A nanobody against a cyanobacterial signal peptidase

The target, a signal peptidase from Cyanophyceae or possibly one domain of it: MVVPFDTRLLDEVLVEQQENREQERQQVLQQVLAWLEQSGSHYGIDSAYIFGSVLRPGRFHDGSDVDLGVETMHSVKQIEAIAALSMALLREVDIVDLRYCHFAHRVREAGLLWMRDS

The starting nanobody, numbered sequentially rather than by an antibody scheme: QVQLQESGGGLVQAGGSLRLSCAASGNTSGIDMMGWYRQAPGKEREFVAGIFGEFTFYADSVKGRFTISRDNAKNTVYLQMNSLKPEDTAVYYCAARDAVTRKFYWGQGTQVTVSS

Backbone model:
Amino acid sequence: MVVPFDTRLLDEVLVEQQENREQERQQVLQQVLAWLEQSGSHYGIDSAYIFGSVLRPGRFHDGSDVDLGVETMHSVKQIEAIAALSMALLREVDIVDLRYCHFAHRVREAGLLWMRDS
Amino acid sequence: QVQLQESGGGLVQAGGSLRLSCAASGNTSGIDMMGWYRQAPGKEREFVAGIFGEFTFYADSVKGRFTISRDNAKNTVYLQMNSLKPEDTAVYYCAARDAVTRKFYWGQGTQVTVSS
């Protein structure tokens, strides 16, 4: 009698990998929100949208960038803000000023809004 | 490739001070960011302090107590840790980013233990 091949171990590995990526995505999202709360005022950020693959389950991986669209910021501090958030996340970060962004409407429509409590 | 070597860790009583060093060697010409991260047992690695050009950055938990600095002539970054607390106990890792490859390089870590 031939014993059937058991794929259960492979299936368990694939499910675990999916769950780990989702945990990473959620952790990164929470880290961005925390950074905005703790540091955003230093850069003049009072409201922002998180967008891109970090919002999309199954689309976020180790090499994925983090994208942030800001409604306000001290423009002279933009490079500093990118560096600070990149260090906090250990990832490439892009911060775009929505006042001058030709796709800002799409970011506002699909992005996750963060606003500073006043 | 880039190698990072941490030093200066050890055992210290609460309220004490330590100075960590991280020396970078190898192909360091592309390094634009350097920083310190720490990991306590059972916790995820967290950002402590970073330096990018003339800008310095600190986690809220260490602001006012820790100071990062860099000696560019020696490709070395330092972390001066004052007013140490038991909560600061962790393995401290140096990290550097190469702006060209966009990769982060890590040291092996140095243990800091703050006893009460």
């Amino acid at each position: 009698m031939v014993v059937p091949f058991d794929t259960r171990l492979l299936d368990e590995v694939l499910v675990e990998q999916q769950e780990n990526r989702e945990q990473e995505r959620q952790q990164v999202l929470q880290q961005v929100l925390a950074w905005l709360e703790q540091s955003g005022s230093h850069y003049g950020i009072d409201s922002a949208y998180i967008f891109g693959s970090v919002l999309r389950p199954g689309r976020f991986h180790d090499g994925s960038d983090v994208d942030l669209g800001v409604e306000t910021m001290h423009s002279v501090k933009q490079i500093e803000a990118i560096a600070a958030l990149s260090m906090a996340l250990l990832r490439e970060v892009d911060i775009v000023d929505l006042r001058y962004c030709h796709f800002a409407h799409r970011v506002r429509e699909a992005g996750l809004l963060w606003m500073r409590d006043s | 490739q880039v190698q990072l070597q941490e030093s200066g860790g050890g055992l210290v009583q609460a309220g004490g001070s330590l100075r960590l060093s991280c020396a970078a060697s190898g192909n360091t010409s592309g390094i634009d960011m350097m920083g310190w991260y720490r990991q306590a047992p059972g916790k995820e690695r967290e950002f402590v302090a970073g330096i990018f050009g003339e800008f310095t950055f600190y986690a809220d938990s260490v602001k006012g107590r820790f100071t990062i600095s860099r000696d560019n002539a020696k490709n070395t970054v330092y972390l001066q840790m004052n007013s140490l607390k038991p909560e600061d106990t962790a393995v401290y890792y140096c990290a550097a980013r190469d702006a060209v490859t966009r990769k982060f390089y890590w040291g092996q870590g140095t243990q800091v233990t703050v006893s009460s």

The site is a helical face of the target, running from Ile79 to Met87, and the adjoining loop bearing Leu90 and Glu92. CDR2 lies along the helix, CDR3 meets the loop, and CDR1 and the framework also contribute. Every structure and binding outcome here comes from computation, not experiment. Swapped residues are always the binder's, and the starting design is the first running best.

1. Gly50Thr + Arg97Ala. Gly50 in CDR2 grazes target Met87, and Arg97 in CDR3 grazes target Glu92. Binding drops sharply, per the model. No dependable pose emerges; threonine may crowd a spot that held no side chain, but the swaps cannot be separated.

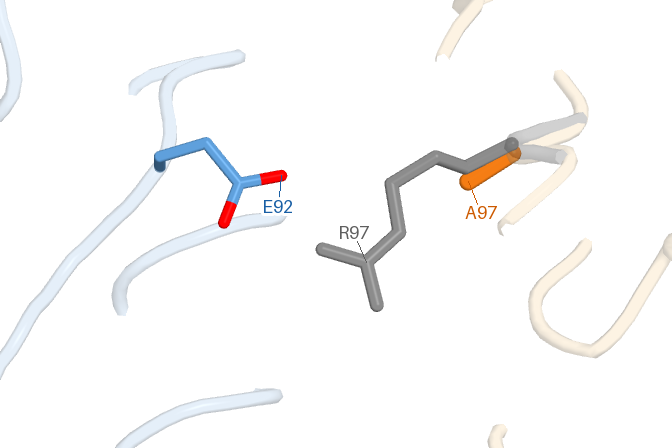
Arg97Ala near target Glu92, overlaid on the earlier pose, with the old side chain gray, the new one orange and target residues blue. In every panel, a dashed line is a polar contact in that particular model; some don't hold up in repeat predictions, and the text doesn't count them.

2. Phe57Leu. This CDR2 ring covers target Glu80, Ala83, Ala84 and Met87. With leucine, the binder is expected to bind less tightly. Its placement becomes uncertain, perhaps because this design depends on the ring's broad coverage of the helix.

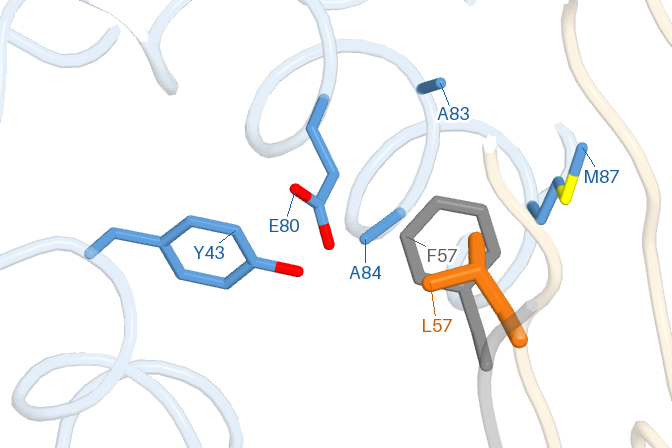
Phe57Leu with target Glu80, Ala83, Ala84 and Met87.

3. Gly50Phe + Phe52Val. In CDR2, Gly50 skims target Met87 while Phe52 rests on target Ile79 and Ala83. The binder is predicted to bind far less avidly. The model cannot settle on a complex, and both added bulk at 50 and lost surface at 52 are plausible causes.

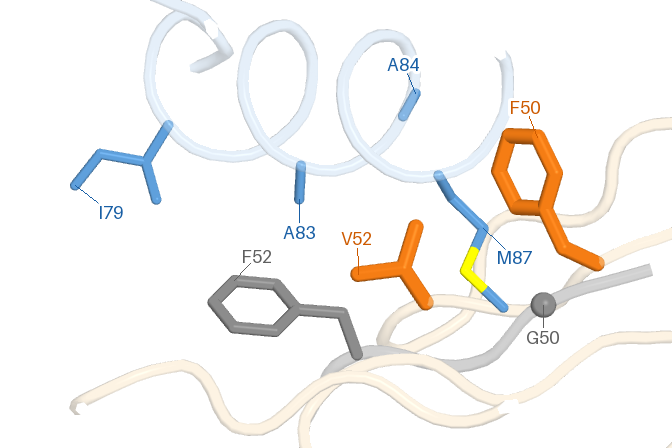
Phe52Val and Gly50Phe with target Ile79, Ala83, Ala84 and Met87.

4. Ile51Thr + Phe55Trp. Also in CDR2, Ile51 brushes target Met87 and Phe55 leans on target Glu80. Predicted affinity is essentially unaltered. Thr51 remains marginal, and the larger Trp55 reaches Ile79 as well as Glu80 without evident benefit. The starting design stays.

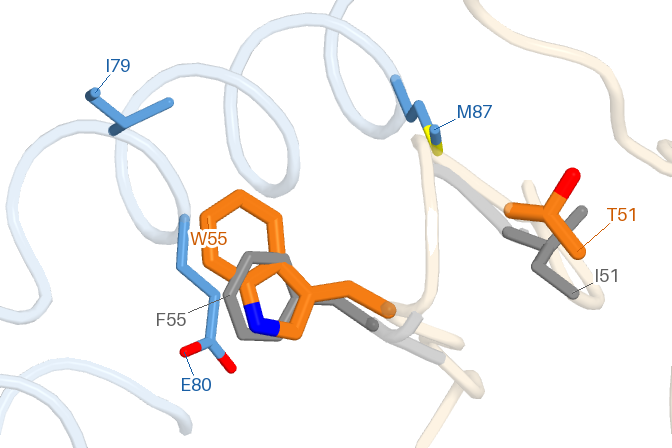
Phe55Trp and Ile51Thr with target Ile79, Glu80 and Met87.

5. Gly50Phe + Arg102Tyr + Phe104His. Gly50 sits at the edge of target Met87; in CDR3, Arg102 lies against target Glu92 and Phe104 against target Leu90. This is predicted to be a much poorer binder than the running best, with no reliable pose. Every variant that fills position 50 has fared badly, which suggests tight space, though other swaps always came along.

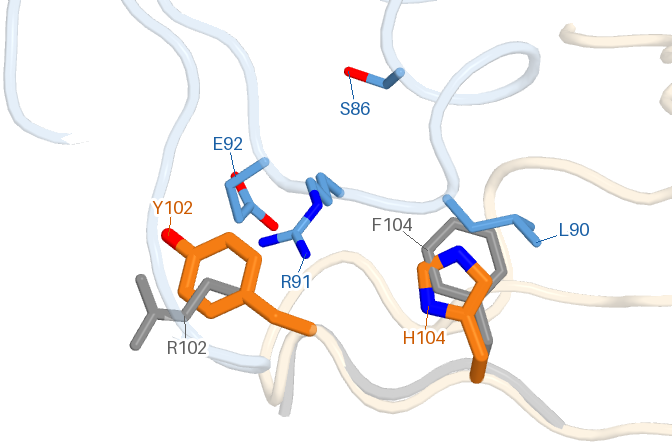
Phe104His and Arg102Tyr, overlaid on the earlier pose, with target Leu90, Arg91 and Glu92.

6. Met33Arg + Phe57Leu + Arg97Phe. Met33 in CDR1 touches target Ala83 and Met87, Phe57 spans the helix, and Arg97 hardly reaches target Glu92. Modelled binding rises, and all three swaps carry forward. Arg33 lies along Met87, hydrogen-bonds to target Ser86 and forms a salt bridge with Glu92. Phe97 packs against Glu92, and Leu57 against target Ala83 and Ala84. Elsewhere, binder Arg102 pairs with target Asp65, and binder Phe55 takes over target Ile79 from Phe52. Since Phe57Leu alone was unfavorable, the gain probably comes from the other swaps or the combination, perhaps through better charge pairing.

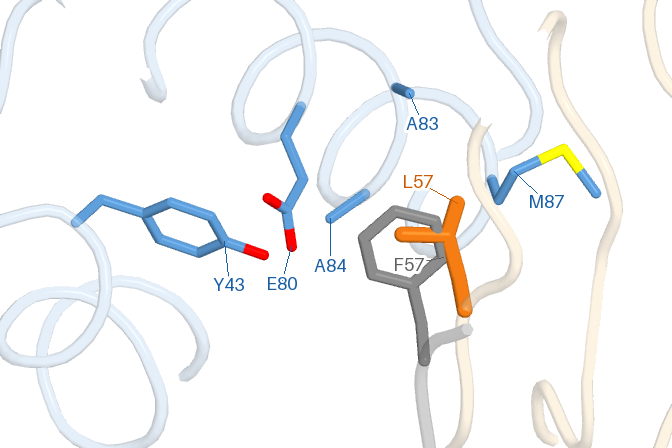
Phe57Leu with target Glu80, Ala83, Ala84 and Met87.

7. Thr101Ala + Phe104Trp. In CDR3, Thr101 has no lasting target contact, while Phe104 rests on target Leu90. The binder is expected to bind more tightly, making this the running best. Trp104 keeps the Leu90 packing and hydrogen-bonds to its backbone, and binder Phe52 gains target Met87. A better fit around Leu90 may contribute, but Ala101, still out of contact, could act through the loop's shape.

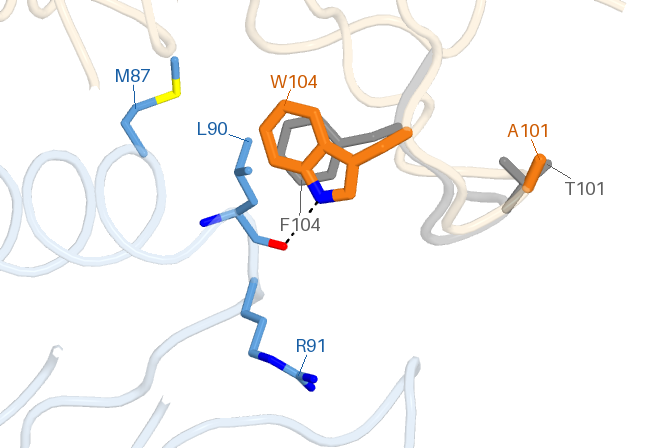
Phe104Trp and Thr101Ala with target Met87, Leu90 and Arg91.

8. Phe55Trp. Phe55 now lies on target Ile79 and Glu80. With tryptophan, the binder is predicted to bind less avidly. The new ring touches the same residues, so the contacts do not explain the loss. In variant 4, with Ile51Thr and a different background, no net loss appeared.

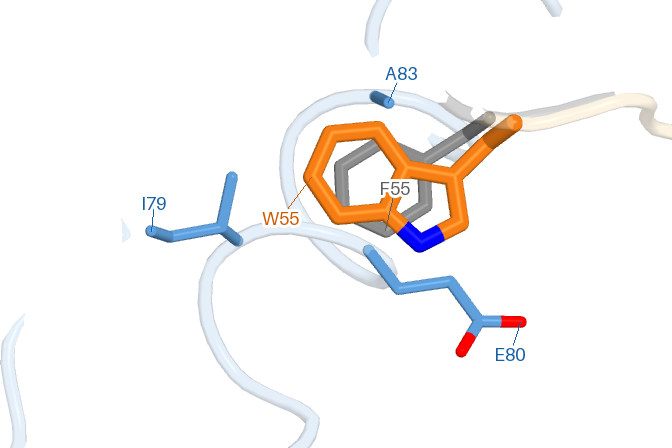
Phe55Trp with target Ile79, Glu80 and Ala83.

9. Gly35Asp. This CDR1 glycine only just reaches target Met87. Predicted affinity is severely compromised, and the binder finds no convincing placement. The likely trouble is forcing a charged side chain into a tight spot beside a hydrophobic methionine.

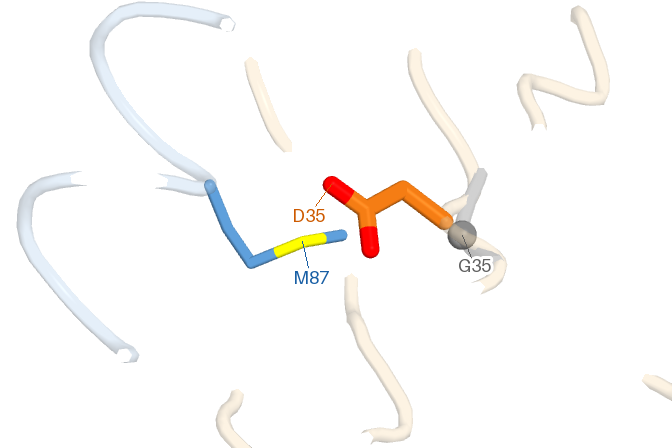
Gly35Asp, overlaid on the earlier pose, near target Met87.

10. Arg33Ala + Gly35Lys + Phe52Val. Arg33 engages target Ser86, Met87 and Glu92, Gly35 borders Met87, and Phe52 covers target Ala83, Ser86 and Met87. This is computed to be a far weaker binder than the running best. The pose is unresolved, and losing the salt bridge, shrinking the ring or putting charge at 35 could each be responsible.

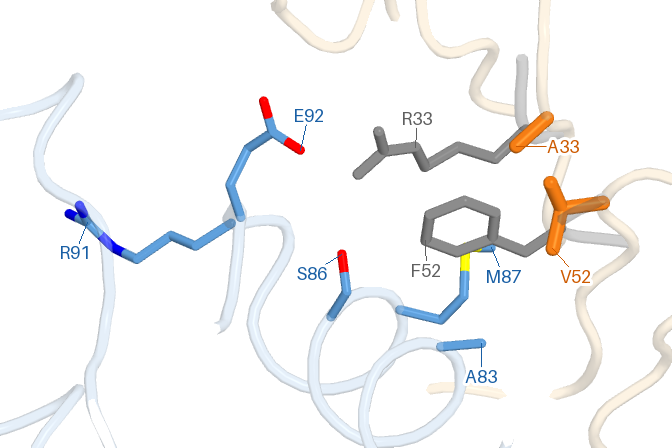
Phe52Val and Arg33Ala, overlaid on the earlier pose, with target Ala83, Ser86, Met87 and Glu92.

11. Phe52Leu. Phe52 sits over target Ala83, Ser86 and Met87. Binding falls steeply, per the model, and no trustworthy complex remains. Hydrophobicity alone seems insufficient here; a flat ring probably fits the shallow surface around Ala83 better than a branched chain.

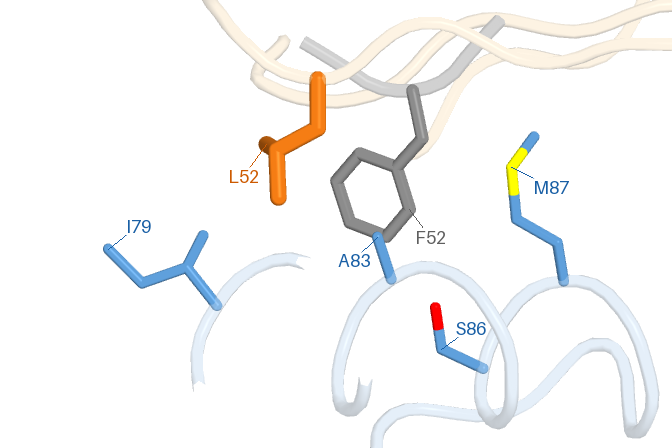
Phe52Leu with target Ile79, Ala83, Ser86 and Met87.

12. Trp104Pro. Trp104 packs against target Leu90 and hydrogen-bonds to its backbone. With proline, the binder is expected to bind more tightly, and the swap is kept. Pro104 retains the packing without the hydrogen bond, so that bond appears dispensable. Binder Arg33 trades target Ser86 for the backbone of target Arg91, and binder Phe55 adds target Ala83. Less favorably, binder Arg102 loses a salt bridge to target Glu92, and binder Asp32 approaches that like charge. Proline may stiffen CDR3 in a shape that seats the binder better overall.

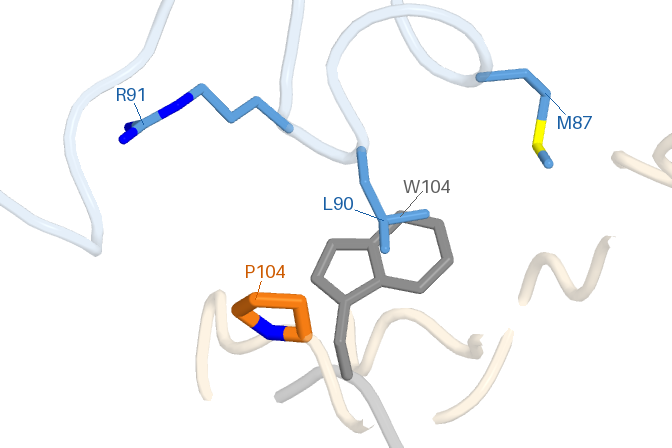
Trp104Pro with target Met87, Leu90 and Arg91.

13. Arg33Leu + Phe55Ile. Arg33 holds target Met87, the Arg91 backbone and Glu92; Phe55 covers target Ile79, Glu80 and Ala83. The binder is predicted to bind much less avidly. Ile55 keeps the same partners, but Leu33 merely packs against target Ser86 and Met87, and binder Phe52 leaves those residues for target Ile82. Binder Arg102 regains Glu92 without rescuing the design. Losing Arg33's polar contacts is a plausible cause, though not an isolated one.

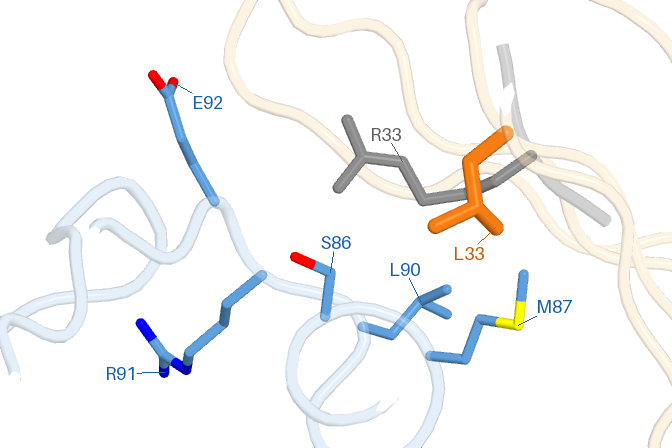
Arg33Leu with target Ser86, Met87, Arg91 and Glu92.

14. Arg102Lys. Arg102 forms a salt bridge with target Asp65. Predicted affinity is about unchanged, so arginine stays. Lys102 preserves the bridge and also touches target Gly63, suggesting that the positive charge matters more than the group carrying it.

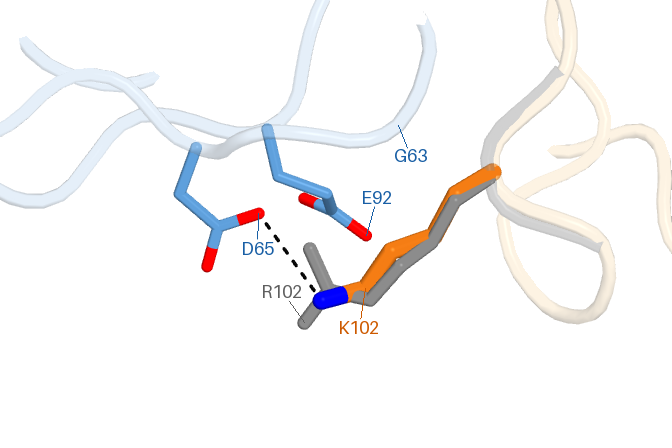
Arg102Lys with target Gly63, Asp65 and Glu92.

15. Arg33Lys + Ala95Leu + Ala96Val. Arg33 links target Met87, Arg91 and Glu92, while the alanines at the base of CDR3 scarcely meet target Leu90. This is expected to be a much poorer binder than the running best, and its pose is undetermined. Lysine may not reproduce arginine's hydrogen bonding, or the bulkier residues may disturb the base of the loop.

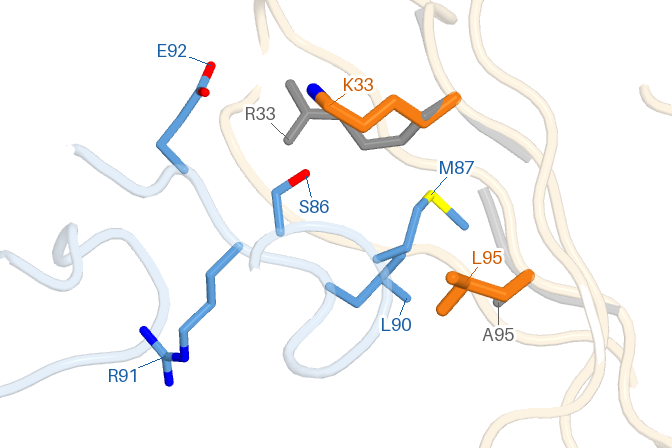
Arg33Lys and Ala95Leu, overlaid on the earlier pose, with target Met87, Leu90, Arg91 and Glu92.

16. Phe55Leu + Arg102Phe. Phe55 lies across target Ile79, Glu80 and Ala83, and Arg102 pairs with target Asp65. Modelled binding drops heavily. Leu55 keeps only Ile79, and Phe102 rests on target Glu92 with the Asp65 bridge gone. Both losses probably count, and binder Arg33's renewed hydrogen bond to target Ser86 does not make up for them.

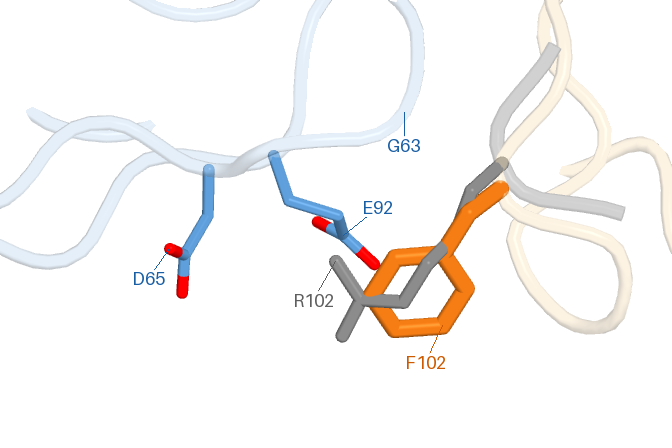
Arg102Phe with target Gly63, Asp65 and Glu92.

17. Phe52Ala. The ring contacts target Ala83, Ser86 and Met87. With alanine, the binder is expected to bind less tightly. Ala52 still touches Ala83 and Met87 but loses Ser86, consistent with a preference for the ring. The contacts leave unexplained why this costs less than leucine did in the previous background.

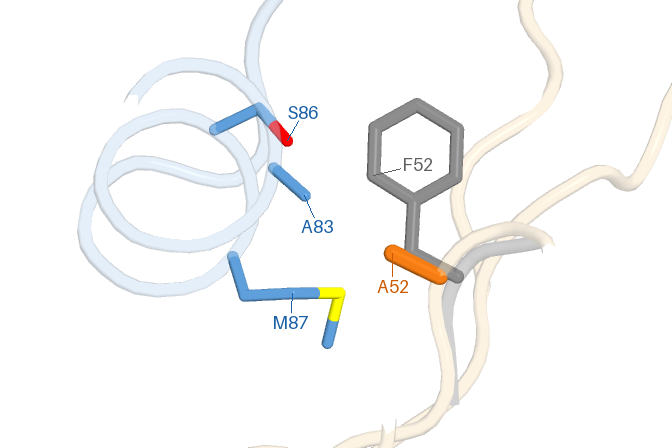
Phe52Ala with target Ala83, Ser86 and Met87.

18. Arg33Leu + Phe55Val + Ala95Ile. Arg33 bridges to target Glu92, Phe55 covers the helix around target Ile79, and Ala95 grazes target Leu90. The binder is predicted to bind far less avidly. No credible pose is found, perhaps from the combined loss of charge at 33, smaller surface at 55 and crowding at 95.

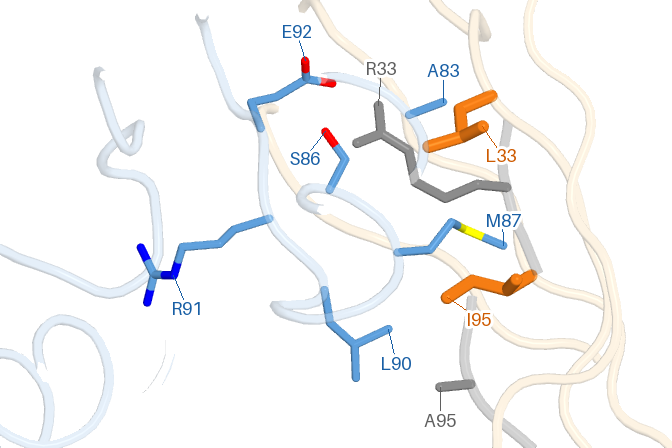
Arg33Leu and Ala95Ile, overlaid on the earlier pose, with target Met87, Leu90, Arg91 and Glu92.

The overall best is variant 12, which differs from the start by Met33Arg + Phe57Leu + Arg97Phe + Thr101Ala + Phe104Pro. It is predicted to bind far better than the starting design, with a confidently modelled interface.

Its sequence: QVQLQESGGGLVQAGGSLRLSCAASGNTSGIDRMGWYRQAPGKEREFVAGIFGEFTLYADSVKGRFTISRDNAKNTVYLQMNSLKPEDTAVYYCAAFDAVARKPYWGQGTQVTVSS

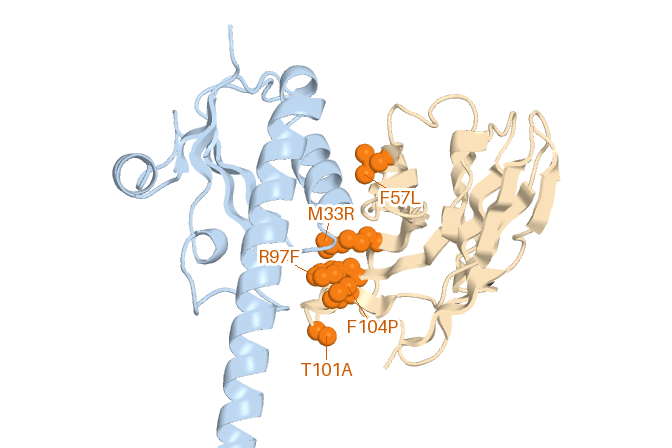
The whole final complex, with the target pale blue, the binder pale orange and side chains that differ from the start as orange spheres.

The predictions favor a hydrophobic contact surface with positive charges at its edge. Along the target's helix, from Ile79 to Met87, they favor phenylalanine at binder positions 52 and 55, with Leu57 acceptable alongside Arg33 and Phe97. Framework Phe47 packs against target Met87, and framework Tyr37 hydrogen-bonds to its backbone. Target Leu90 is covered by binder Phe97, Pro104 and Trp106, with proline preferred over tryptophan at 104. The target's acidic loops call for arginine at binder position 33, reaching Glu92 and the Arg91 backbone, and arginine or lysine at 102 for Asp65.

The predictions disfavor aspartate at binder position 35, leucine or alanine at 52, and tryptophan alone at 55. They also caution against replacing Arg33, removing the charge at 102, putting aliphatic residues at 55, or enlarging Gly50, Ala95 or Ala96, although those changes were only tried in combination with others.